Engineer: The target is a DUF2059 domain-containing protein from a Chthoniobacterales bacterium. The surface our binder covers is mostly helical and greasy, rich in methionine and leucine, with some polar glutamines and exposed backbone. Everything we say here about structure or outcome is computed; none of it has been measured in a laboratory. The binder is a minibinder with two helices and a short tail.
Target sequence: MKNYIAGFALLCSLLVAQAAPPSDQSIEKMLQVMQVQKMLDQIITQMDSAMQAGLPQGLQGQTLTPAQKAKLTDFQSKLSGTIKDELSLAKTKDIYVQVYRETFTQDEINSIIAFYSSPAGKAMVEKVPLAMQKASSLMQARMGPMTQKVQAMTEEFQKEMAKTK
Starting binder: SIAVALILKPQIKGKLEELRQITAKVVRTPLKVAQDGNDDDKKKLKELMVEFVKIVVEIFELAVALQENGGSPQ

Here is the predicted structure of the unmutated complex.
């Protein structure tokens, strides 16, 4: 009787521990080793570049006074700063923590931390984006032949539909 | 995986182009409002700012999805 009770209590304790949601601190560590801040900084920089490229088009055909130009520069600086702040990890961390707490177990978070802390995990974070850029460039070179094939298929379908009653 | 990233990266690129285009409209419309104070132009500016924020949020969501698929081995 006593040995069965102790064994059952131990098993229940293990089951409860495995079912417990991951700690906020472990999720925050996961975000750190995955370099989420670096990714956010990169996408914010790309958004800034896109907004900067849109300004000349928006001003086309307009002559601004020096005072108006200064106000535009101030508006753009404030807009860029607001987007950077609102999308910052500091402001968005609660979303990550809530989603990962609801989606993953503590053991899974620990495994993710261990992987991204390893040399292989660090290489993945640093080098996969470069591989994707190269793969995208190589795929662009193959789009012409694929487009021609799809166009031929579409033309055949249109002819078949026109002949079918 | 890299296959998922090949789908998501063109989507991010397309959304960044949308951001460029909407920024041009966002800049032009306040200049018109300052010139004539037209109520239709003020309504248009509000709608453009809503669309601008929507595009920014979509870029953020795609970037998060890309990182989860491009940076994870399994």
């Amino acid at each position: 009787m006593k040995n069965y009770i102790a064994g059952f209590a131990l098993l229940c304790s293990l089951l409860v521990a495995q079912a417990a949601p991951p700690s906020d601190q472990s999720i925050e560590k996961m975000l750190q080793v995955m370099q989420v801040q670096k990714m956010l900084d990169q996408i914010i920089t790309q958004m800034d570049s896109a907004m900067q490229a849109g300004l000349p088009q928006g001003l086309q055909g307009q002559t601004l006074t020096p005072a108006q130009k200064a106000k535009l520069t101030d508006f753009q600086s404030k807009l860029s700063g607001t987007i950077k702040d609102e999308l910052s990890l500091a402001k968005t961390k609660d979303i990550y923590v809530q989603v990962y707490r609801e989606t993953f177990t503590q053991d899974e978070i620990n495994s993710i931390i261990a992987f991204y802390s390893s040399p292989a995990g660090k290489a993945m974070v640093e080098k996969v984006p470069l591989a994707m850029q190269k793969a995208s460039s190589l795929m662009q070179a193959r789009m012409g032949p694929m487009t021609q094939k799809v166009q031929a298929m579409t033309e055949e379908f249109q002819k078949e539909m026109a002949k079918t009653k | 995986s890299i296959a998922v990233a090949l789908i998501l990266k063109p989507q991010i690129k397309g959304k960044l182009e949308e951001l460029r285009q909407i920024t041009a409209k966002v800049v032009r419309t306040p200049l018109k409002v300052a010139q004539d104070g037209n109520d239709d132009d003020k309504k248009k500016l509000k709608e453009l700012m809503v669309e601008f924020v929507k595009i920014v949020v979509e870029i953020f969501e795609l970037a998060v999805a890309l990182q989860e698929n491009g940076g994870s081995p399994q």

Analyst: In the starting model, binder helix 1 runs from target Met132 past Met47 and Met51 to Leu59 and Leu64. Helix 2 covers target Ile43, Leu40, Leu87 and Ile83. Polar contacts sit around this core: binder Arg20 with target Gln57, Arg28 and Gln67 with target backbone, and Glu68 with target Tyr100.

Engineer: Suppose V26M/F60L/Q67V were introduced into the starting design. What would happen to its binding?

Analyst: Probably little change, by the prediction, so the starting design stays the best so far. On helix 2, Phe60 lies against target Leu40, Leu87 and Thr92, and Leu60 makes only light contact there. Val67 keeps target Met39 but loses Gln67's hydrogen bond to the backbone of Met34. Met26, on helix 1, grazes target Phe75 just as Val26 did. Small gains elsewhere, such as binder Ile2 against target Val128, may offset the losses.

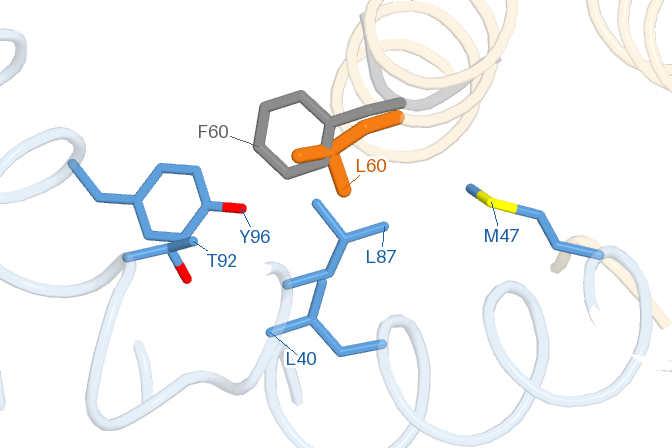
F60L in the binder, with the old side chain in gray, the new one in orange and target residues including Leu40, Leu87 and Thr92 in blue. The close-ups each come from a single predicted structure, whose polar contacts are dashed; the text follows the consensus of the predictions, so the two can differ.

Engineer: Rate R20S/T23K, both on helix 1: helps, hurts, or neutral?

Analyst: Hurts, and the predicted loss is large; the best design so far is unchanged. Arg20 rests on target Ala50 and Ala53 and hydrogen-bonds to Gln57, while Thr23 sits against Met51. With both changes the model no longer settles on a trustworthy arrangement, so new contacts can't be read. Serine is probably too short to replace arginine, and lysine brings charge towards a methionine, but the pair can't be separated.

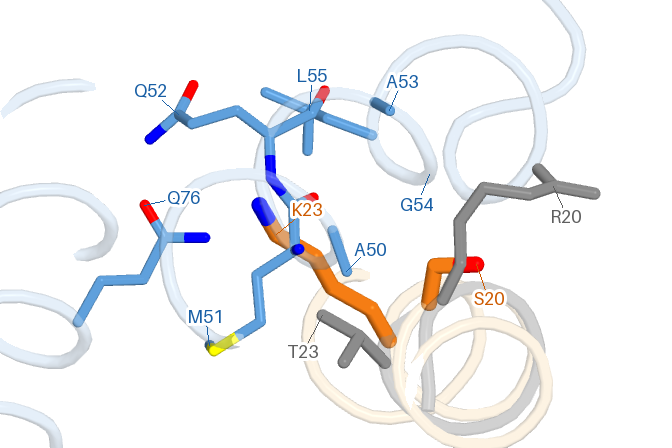
R20S and T23K in the binder, near target Ala50, Met51, Ala53 and Gly54.

Engineer: Does A24G/Q74I strengthen or weaken the complex with the target?

Analyst: It strengthens it, according to the prediction, and both changes are carried forward. Ala24, on helix 1, sits against target Gln57; Gly24 only lightly meets Gly54 and Gly58. In the tail, Gln74 has no steady partner, whereas Ile74 lies against target Gln42. That new contact is a plausible source of the gain, though the candidate doesn't isolate it.

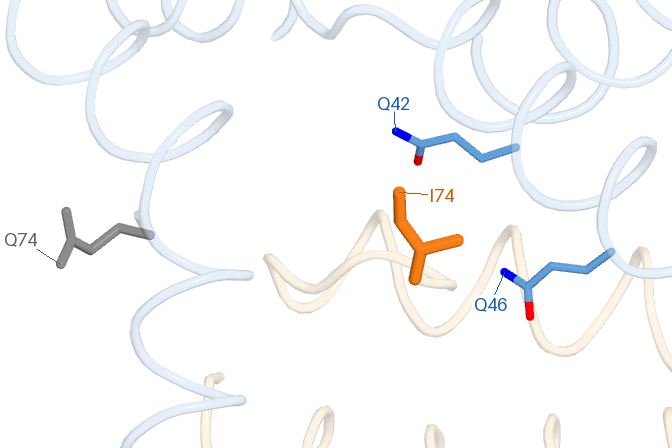
Q74I in the binder tail, near target Gln42 and Gln46.

Engineer: Categorise L6I/I74E: affinity-enhancing, affinity-reducing, or affinity-neutral.

Analyst: Affinity-neutral, as predicted, so the best design so far keeps Leu6 and Ile74. Leu6, on helix 1, presses on target Met132; Ile6 touches Met132 and Ala135 only lightly. Glu74 still lies against target Gln42, a polar neighbour that can plausibly accept either side chain. A few contacts elsewhere fade, including binder Val64 with target Tyr96, without a clear predicted cost.

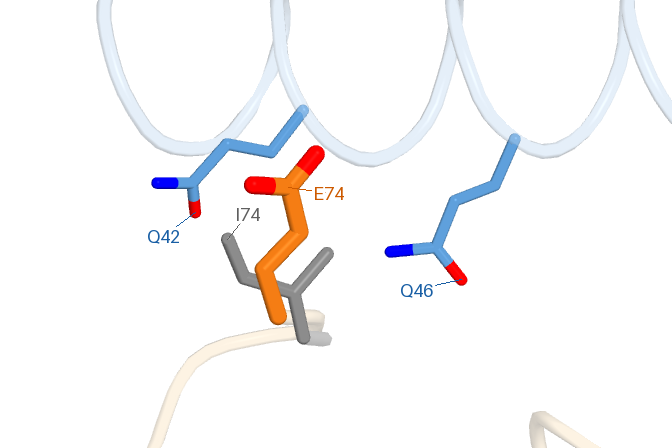
I74E in the binder tail, near target Gln42 and Gln46.

Engineer: Rank I74N against the best design so far: which binds the target more strongly?

Analyst: Neither; they look equivalent in the prediction, and Ile74 stays. Asn74 keeps the contact with target Gln42 and adds a hydrogen bond to Gln46, as a polar amide might. Binder Leu31 loses its contact with target Leu64, which may cancel the gain.

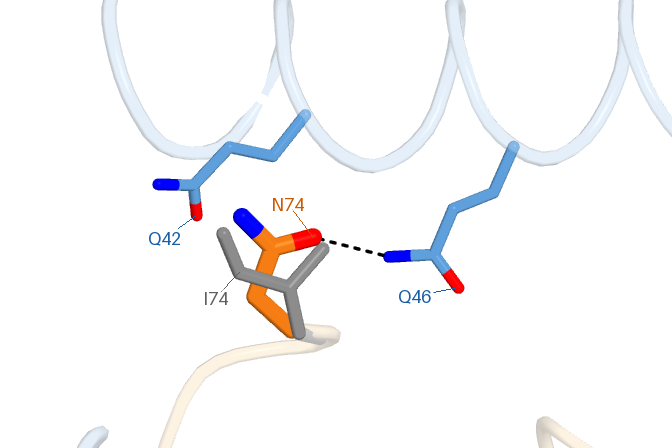
I74N in the binder tail, near target Gln42 and Gln46.

Engineer: Is I2Q/A5Y/F60L likely to be harmful to binding?

Analyst: Yes, likely very harmful, and it is not kept. Ile2 and Ala5, near the start of helix 1, both sit against target Met132; Phe60 fills the site by Leu40, Leu87 and Thr92. The predicted pose becomes unreliable, so the replacements' contacts are unknown. F60L was tolerated in an earlier mixture, which casts more suspicion on polar Gln2 and bulky Tyr5, but doesn't prove the point.

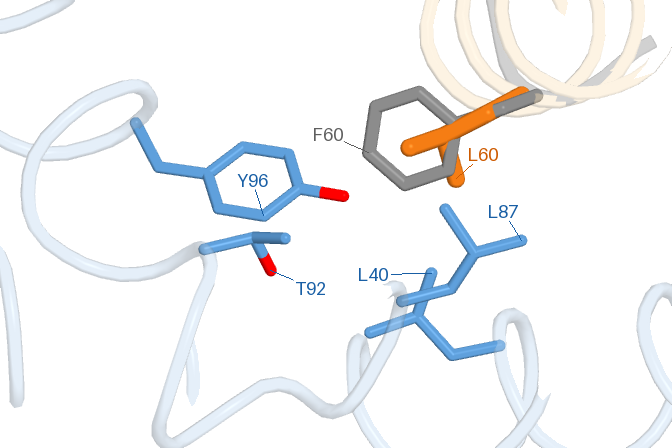
F60L in the binder, near target Leu40, Leu87, Thr92 and Tyr96.

Engineer: Suppose L6F/L19I/L31V, all on helix 1, were introduced. What would happen to binding?

Analyst: It would probably weaken, so the best design so far stands. Phe6 keeps target Met132 and reaches Ser136. Ile19 holds Ala50 and Met51 but loses Leu19's contact with Met47. Val31 merely brushes Gln62 where Leu31 rested on Leu64. The shorter reach of valine and the different shape of isoleucine may both cost something; the candidate can't say which matters more.

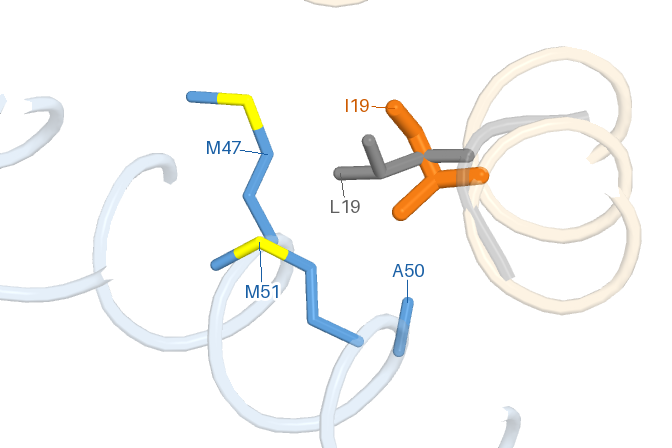
L19I in the binder, near target Met47, Ala50 and Met51.

Engineer: Rate Q35L, near the end of helix 1: helps, hurts, or neutral?

Analyst: Hurts, in the prediction, and Gln35 remains. Both Gln35 and Leu35 graze target Gln62, so the direct contact doesn't explain the result. Nearby, binder Arg28 loses its hydrogen bond to the backbone of target Gly58, which may contribute.

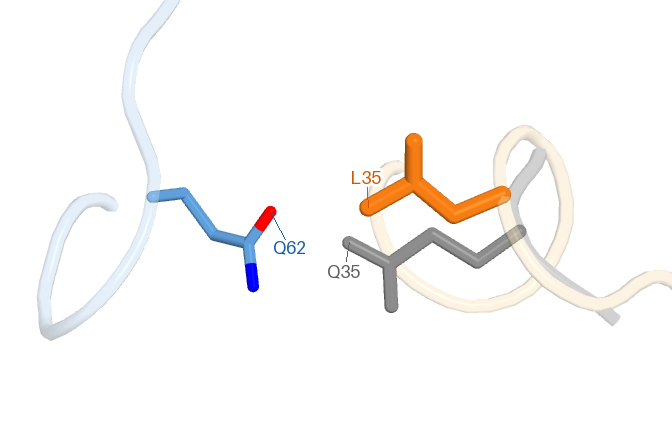
Q35L in the binder, near target Gln62.

Engineer: Does R28H/I59W strengthen or weaken the complex?

Analyst: It weakens it, by a large predicted margin, and neither change is kept. Arg28, on helix 1, hydrogen-bonds to the backbone of target Gly58 and Gln60. Ile59, on helix 2, nestles against Ile43 and Met47. The model gives no dependable pose for the pair. Histidine is shorter than arginine and tryptophan much bulkier than isoleucine, so either could be at fault.

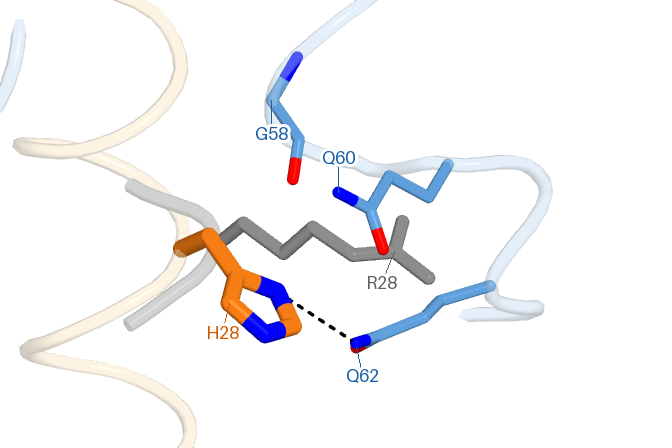
R28H in the binder, near target Gly58, Gln60 and Gln62.

Engineer: Categorise Q67H, on helix 2: affinity-enhancing, affinity-reducing, or affinity-neutral.

Analyst: Affinity-enhancing, by prediction, and His67 joins the best design so far. Gln67 hydrogen-bonds to the backbone of target Met34 and Gln35 and lies on Met39. His67 keeps the bond at Met34 and spreads its contact over Met34, Val36 and Met39. An aromatic ring that is also polar plausibly suits this mix of greasy side chains and open backbone.

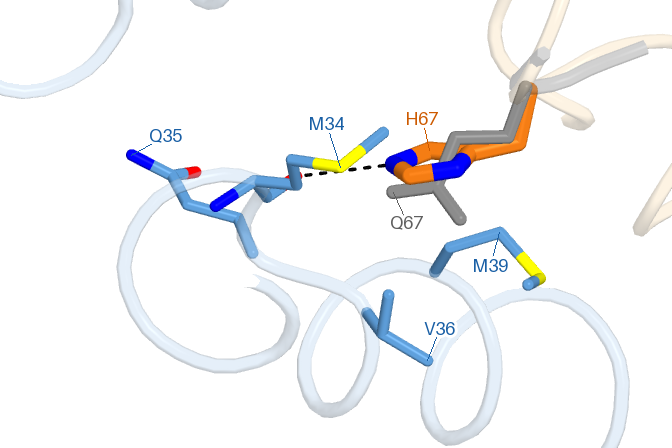
Q67H in the binder, near target Met34, Gln35, Val36 and Met39.

Engineer: Rank R28K/P30M/Q35E, all on helix 1, against the best design so far: which binds more strongly?

Analyst: The variant appears stronger in the prediction, and all three changes carry forward. Lys28 gives up Arg28's hydrogen bonds to the backbone of target Gln57 and Gly58 but still rests on Gly58. Pro30 has no steady contact, while Met30 lies against Phe75. Residue 35 has no steady partner before or after. The new greasy contact at Phe75 may help, but the three aren't separated.

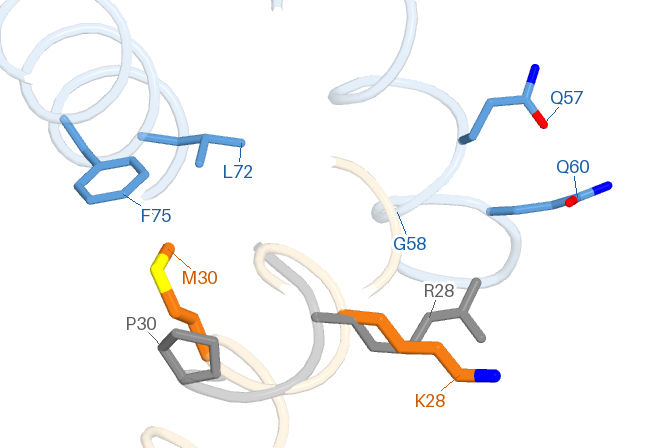
R28K and P30M in the binder, near target Gln57, Gly58, Leu72 and Phe75.

Engineer: Is L16T/E68V likely to be harmful to binding?

Analyst: Yes, likely harmful, so both original residues stay. Leu16, on helix 1, covers target Gln46 and Met47; Thr16 hydrogen-bonds to Gln46 but loses Met47. Glu68, on helix 2, hydrogen-bonds to Tyr100, and Val68 only skims Tyr116. The candidate probably pays for lost greasy cover, a lost polar bond, or both.

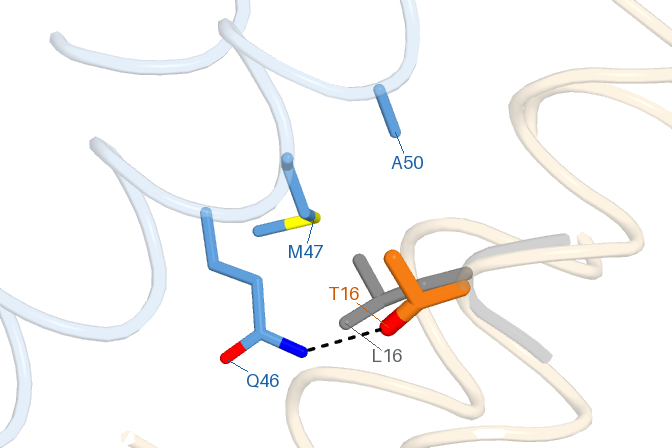
L16T in the binder, near target Gln46, Met47 and Ala50.

Engineer: Suppose I12K/A63V/G70F were introduced. What would happen to binding?

Analyst: It would weaken greatly, by the prediction, and the best design so far is unchanged. Yet the new contacts look reasonable: on helix 1, Lys12 hydrogen-bonds to target Gln46; on helix 2, Val63 keeps Ile43 and adds Met39; in the loop after it, Phe70 lightly meets Tyr116, Met124 and Val128. Binder Lys9 and Leu66 both lose target Met132, and Ser72 loses its hydrogen bond to Gln42. Those losses fit the direction, but the contacts don't fully explain its size.

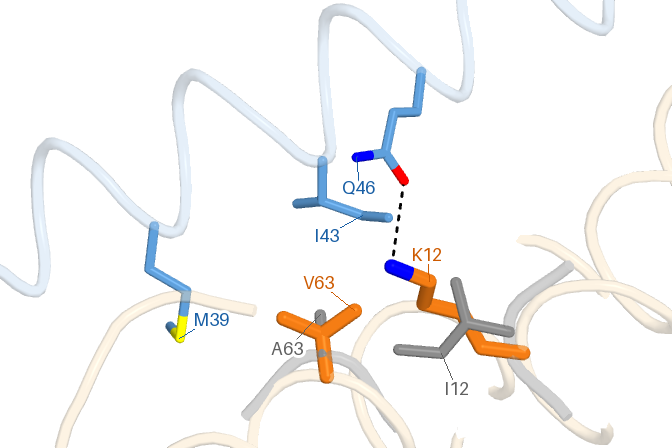
I12K and A63V in the binder, near target Met39, Ile43 and Gln46.

Engineer: Rate H67Y: helps, hurts, or neutral?

Analyst: Hurts, in the prediction, so His67 stays. Tyr67 still covers target Met34, Val36 and Met39, but the hydrogen bond to the backbone of Met34 is gone. As the greasy contacts survive, that missing bond is a likely part of the cost. Binder Lys9 also loses Met132, and Pro73 loses Gln42.

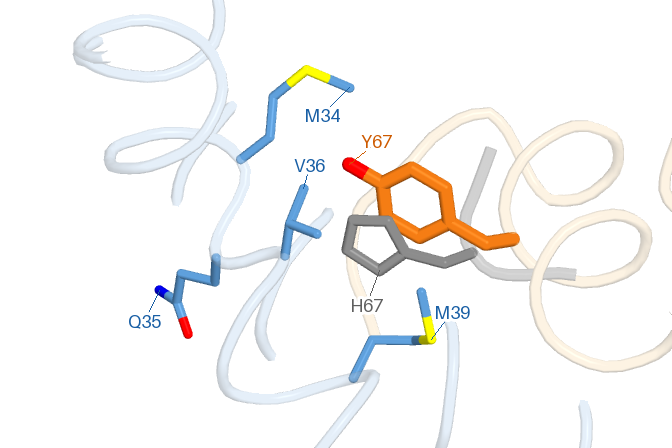
H67Y in the binder, near target Met34, Gln35, Val36 and Met39.

Engineer: Does M30Y strengthen or weaken the complex with the target?

Analyst: It does neither, as predicted, and Met30 is retained. Both side chains lie against target Phe75, and both are large and largely greasy, which probably makes them interchangeable here. Binder Val26 regains Phe75, while Thr23 loses Gly54.

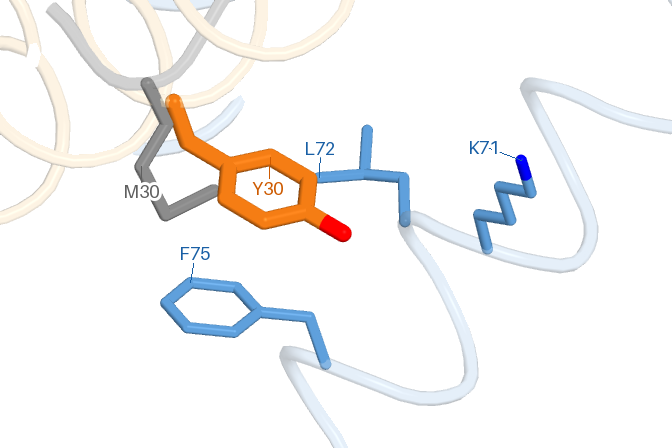
M30Y in the binder, near target Lys71, Leu72 and Phe75.

Engineer: Categorise P73V, in the tail: affinity-enhancing, affinity-reducing, or affinity-neutral.

Analyst: Affinity-neutral, by prediction, so Pro73 stays. Val73 keeps target Gln42 and Ile43 but loses Met39. The hydrogen bond to Gln46 comes from the binder's own backbone and survives the swap, which may be why so little changes.

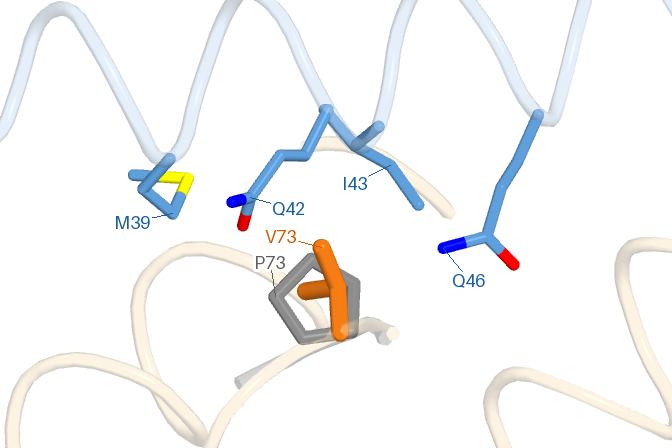
P73V in the binder tail, near target Met39, Gln42, Ile43 and Gln46.

Engineer: Rank I2F/N38S/P73V against the best design so far: which binds more strongly?

Analyst: Neither; the prediction treats them as equivalent, and none of the three is adopted. Phe2, on helix 1, settles against target Met132, where Ile2 only grazed it and Val128. Residue 38, in the loop between the helices, has no steady partner either way. Val73 behaves as it did alone. Binder Leu66 loses Met132, perhaps balancing Phe2's gain.

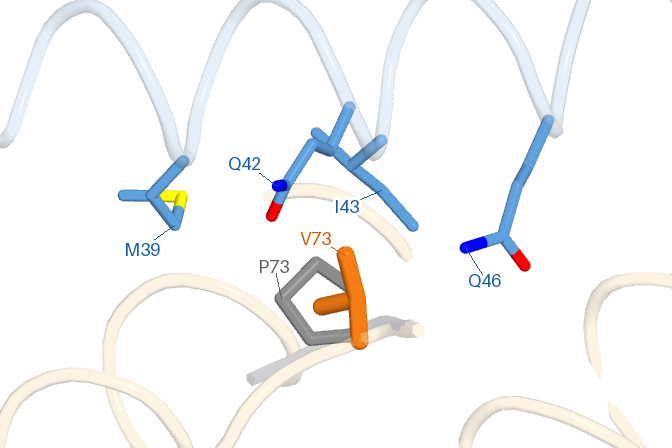
P73V in the binder tail, near target Met39, Gln42, Ile43 and Gln46.

Engineer: Which design comes out on top overall, and how does it compare with the start?

Analyst: The one carrying A24G, R28K, P30M, Q35E, Q67H and Q74I. It is predicted to be far better than the starting design, though whether it really binds is unknown.
Best design: SIAVALILKPQIKGKLEELRQITGKVVKTMLKVAEDGNDDDKKKLKELMVEFVKIVVEIFELAVALHENGGSPI

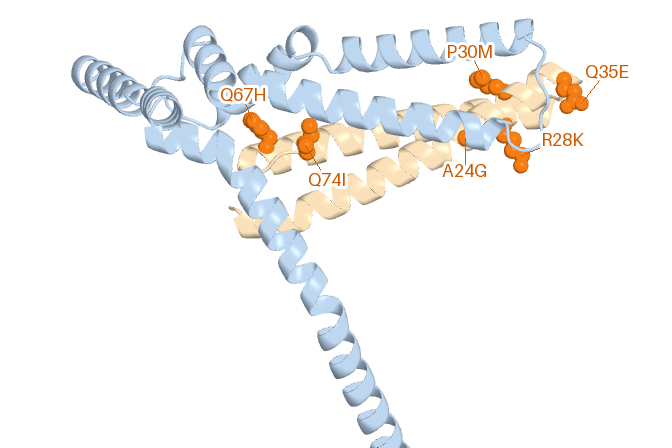
The whole final complex, with the target in pale blue, the binder in pale orange and the side chains that differ from the start as orange spheres.

Engineer: So what does this target want from a binder?

Analyst: The predictions favor a greasy core with a few well-placed polar contacts. Leu16 and Leu19 on helix 1, and Phe52, Val56 and Ile59 on helix 2, cover target Met47, Met51, Ile43 and Ile83. Keep such positions greasy and well fitted: the candidates that altered 16, 19 or 59 all lost ground, though always alongside other changes. Small Ala5 and greasy Leu6 serve target Met132. Phe60 fills the site by Leu40, though leucine there was tolerated once in a mixture.

Position 67 gives the clearest lesson: histidine beats both glutamine and tyrosine in single swaps, so look for a side chain that covers target Met34, Val36 and Met39 and also bonds to backbone. At 30, a large side chain that reaches Phe75 is favored, methionine or tyrosine alike. At 28, lysine is acceptable in a winning combination, while histidine appears only in a failed one. Keep Arg20 and Thr23 together, and Glu68 for Tyr100, since the mixtures that removed them fared worse.

The tail is forgiving: 74 accepts isoleucine, asparagine or, in a mixture, glutamate, and 73 accepts proline or valine. Avoid leucine at 35, and be wary of a bulky residue at 5 or 70, or a lysine at 12, where the evidence comes only from mixtures. A new contact alone isn't enough; check what the rest of the interface gives up for it.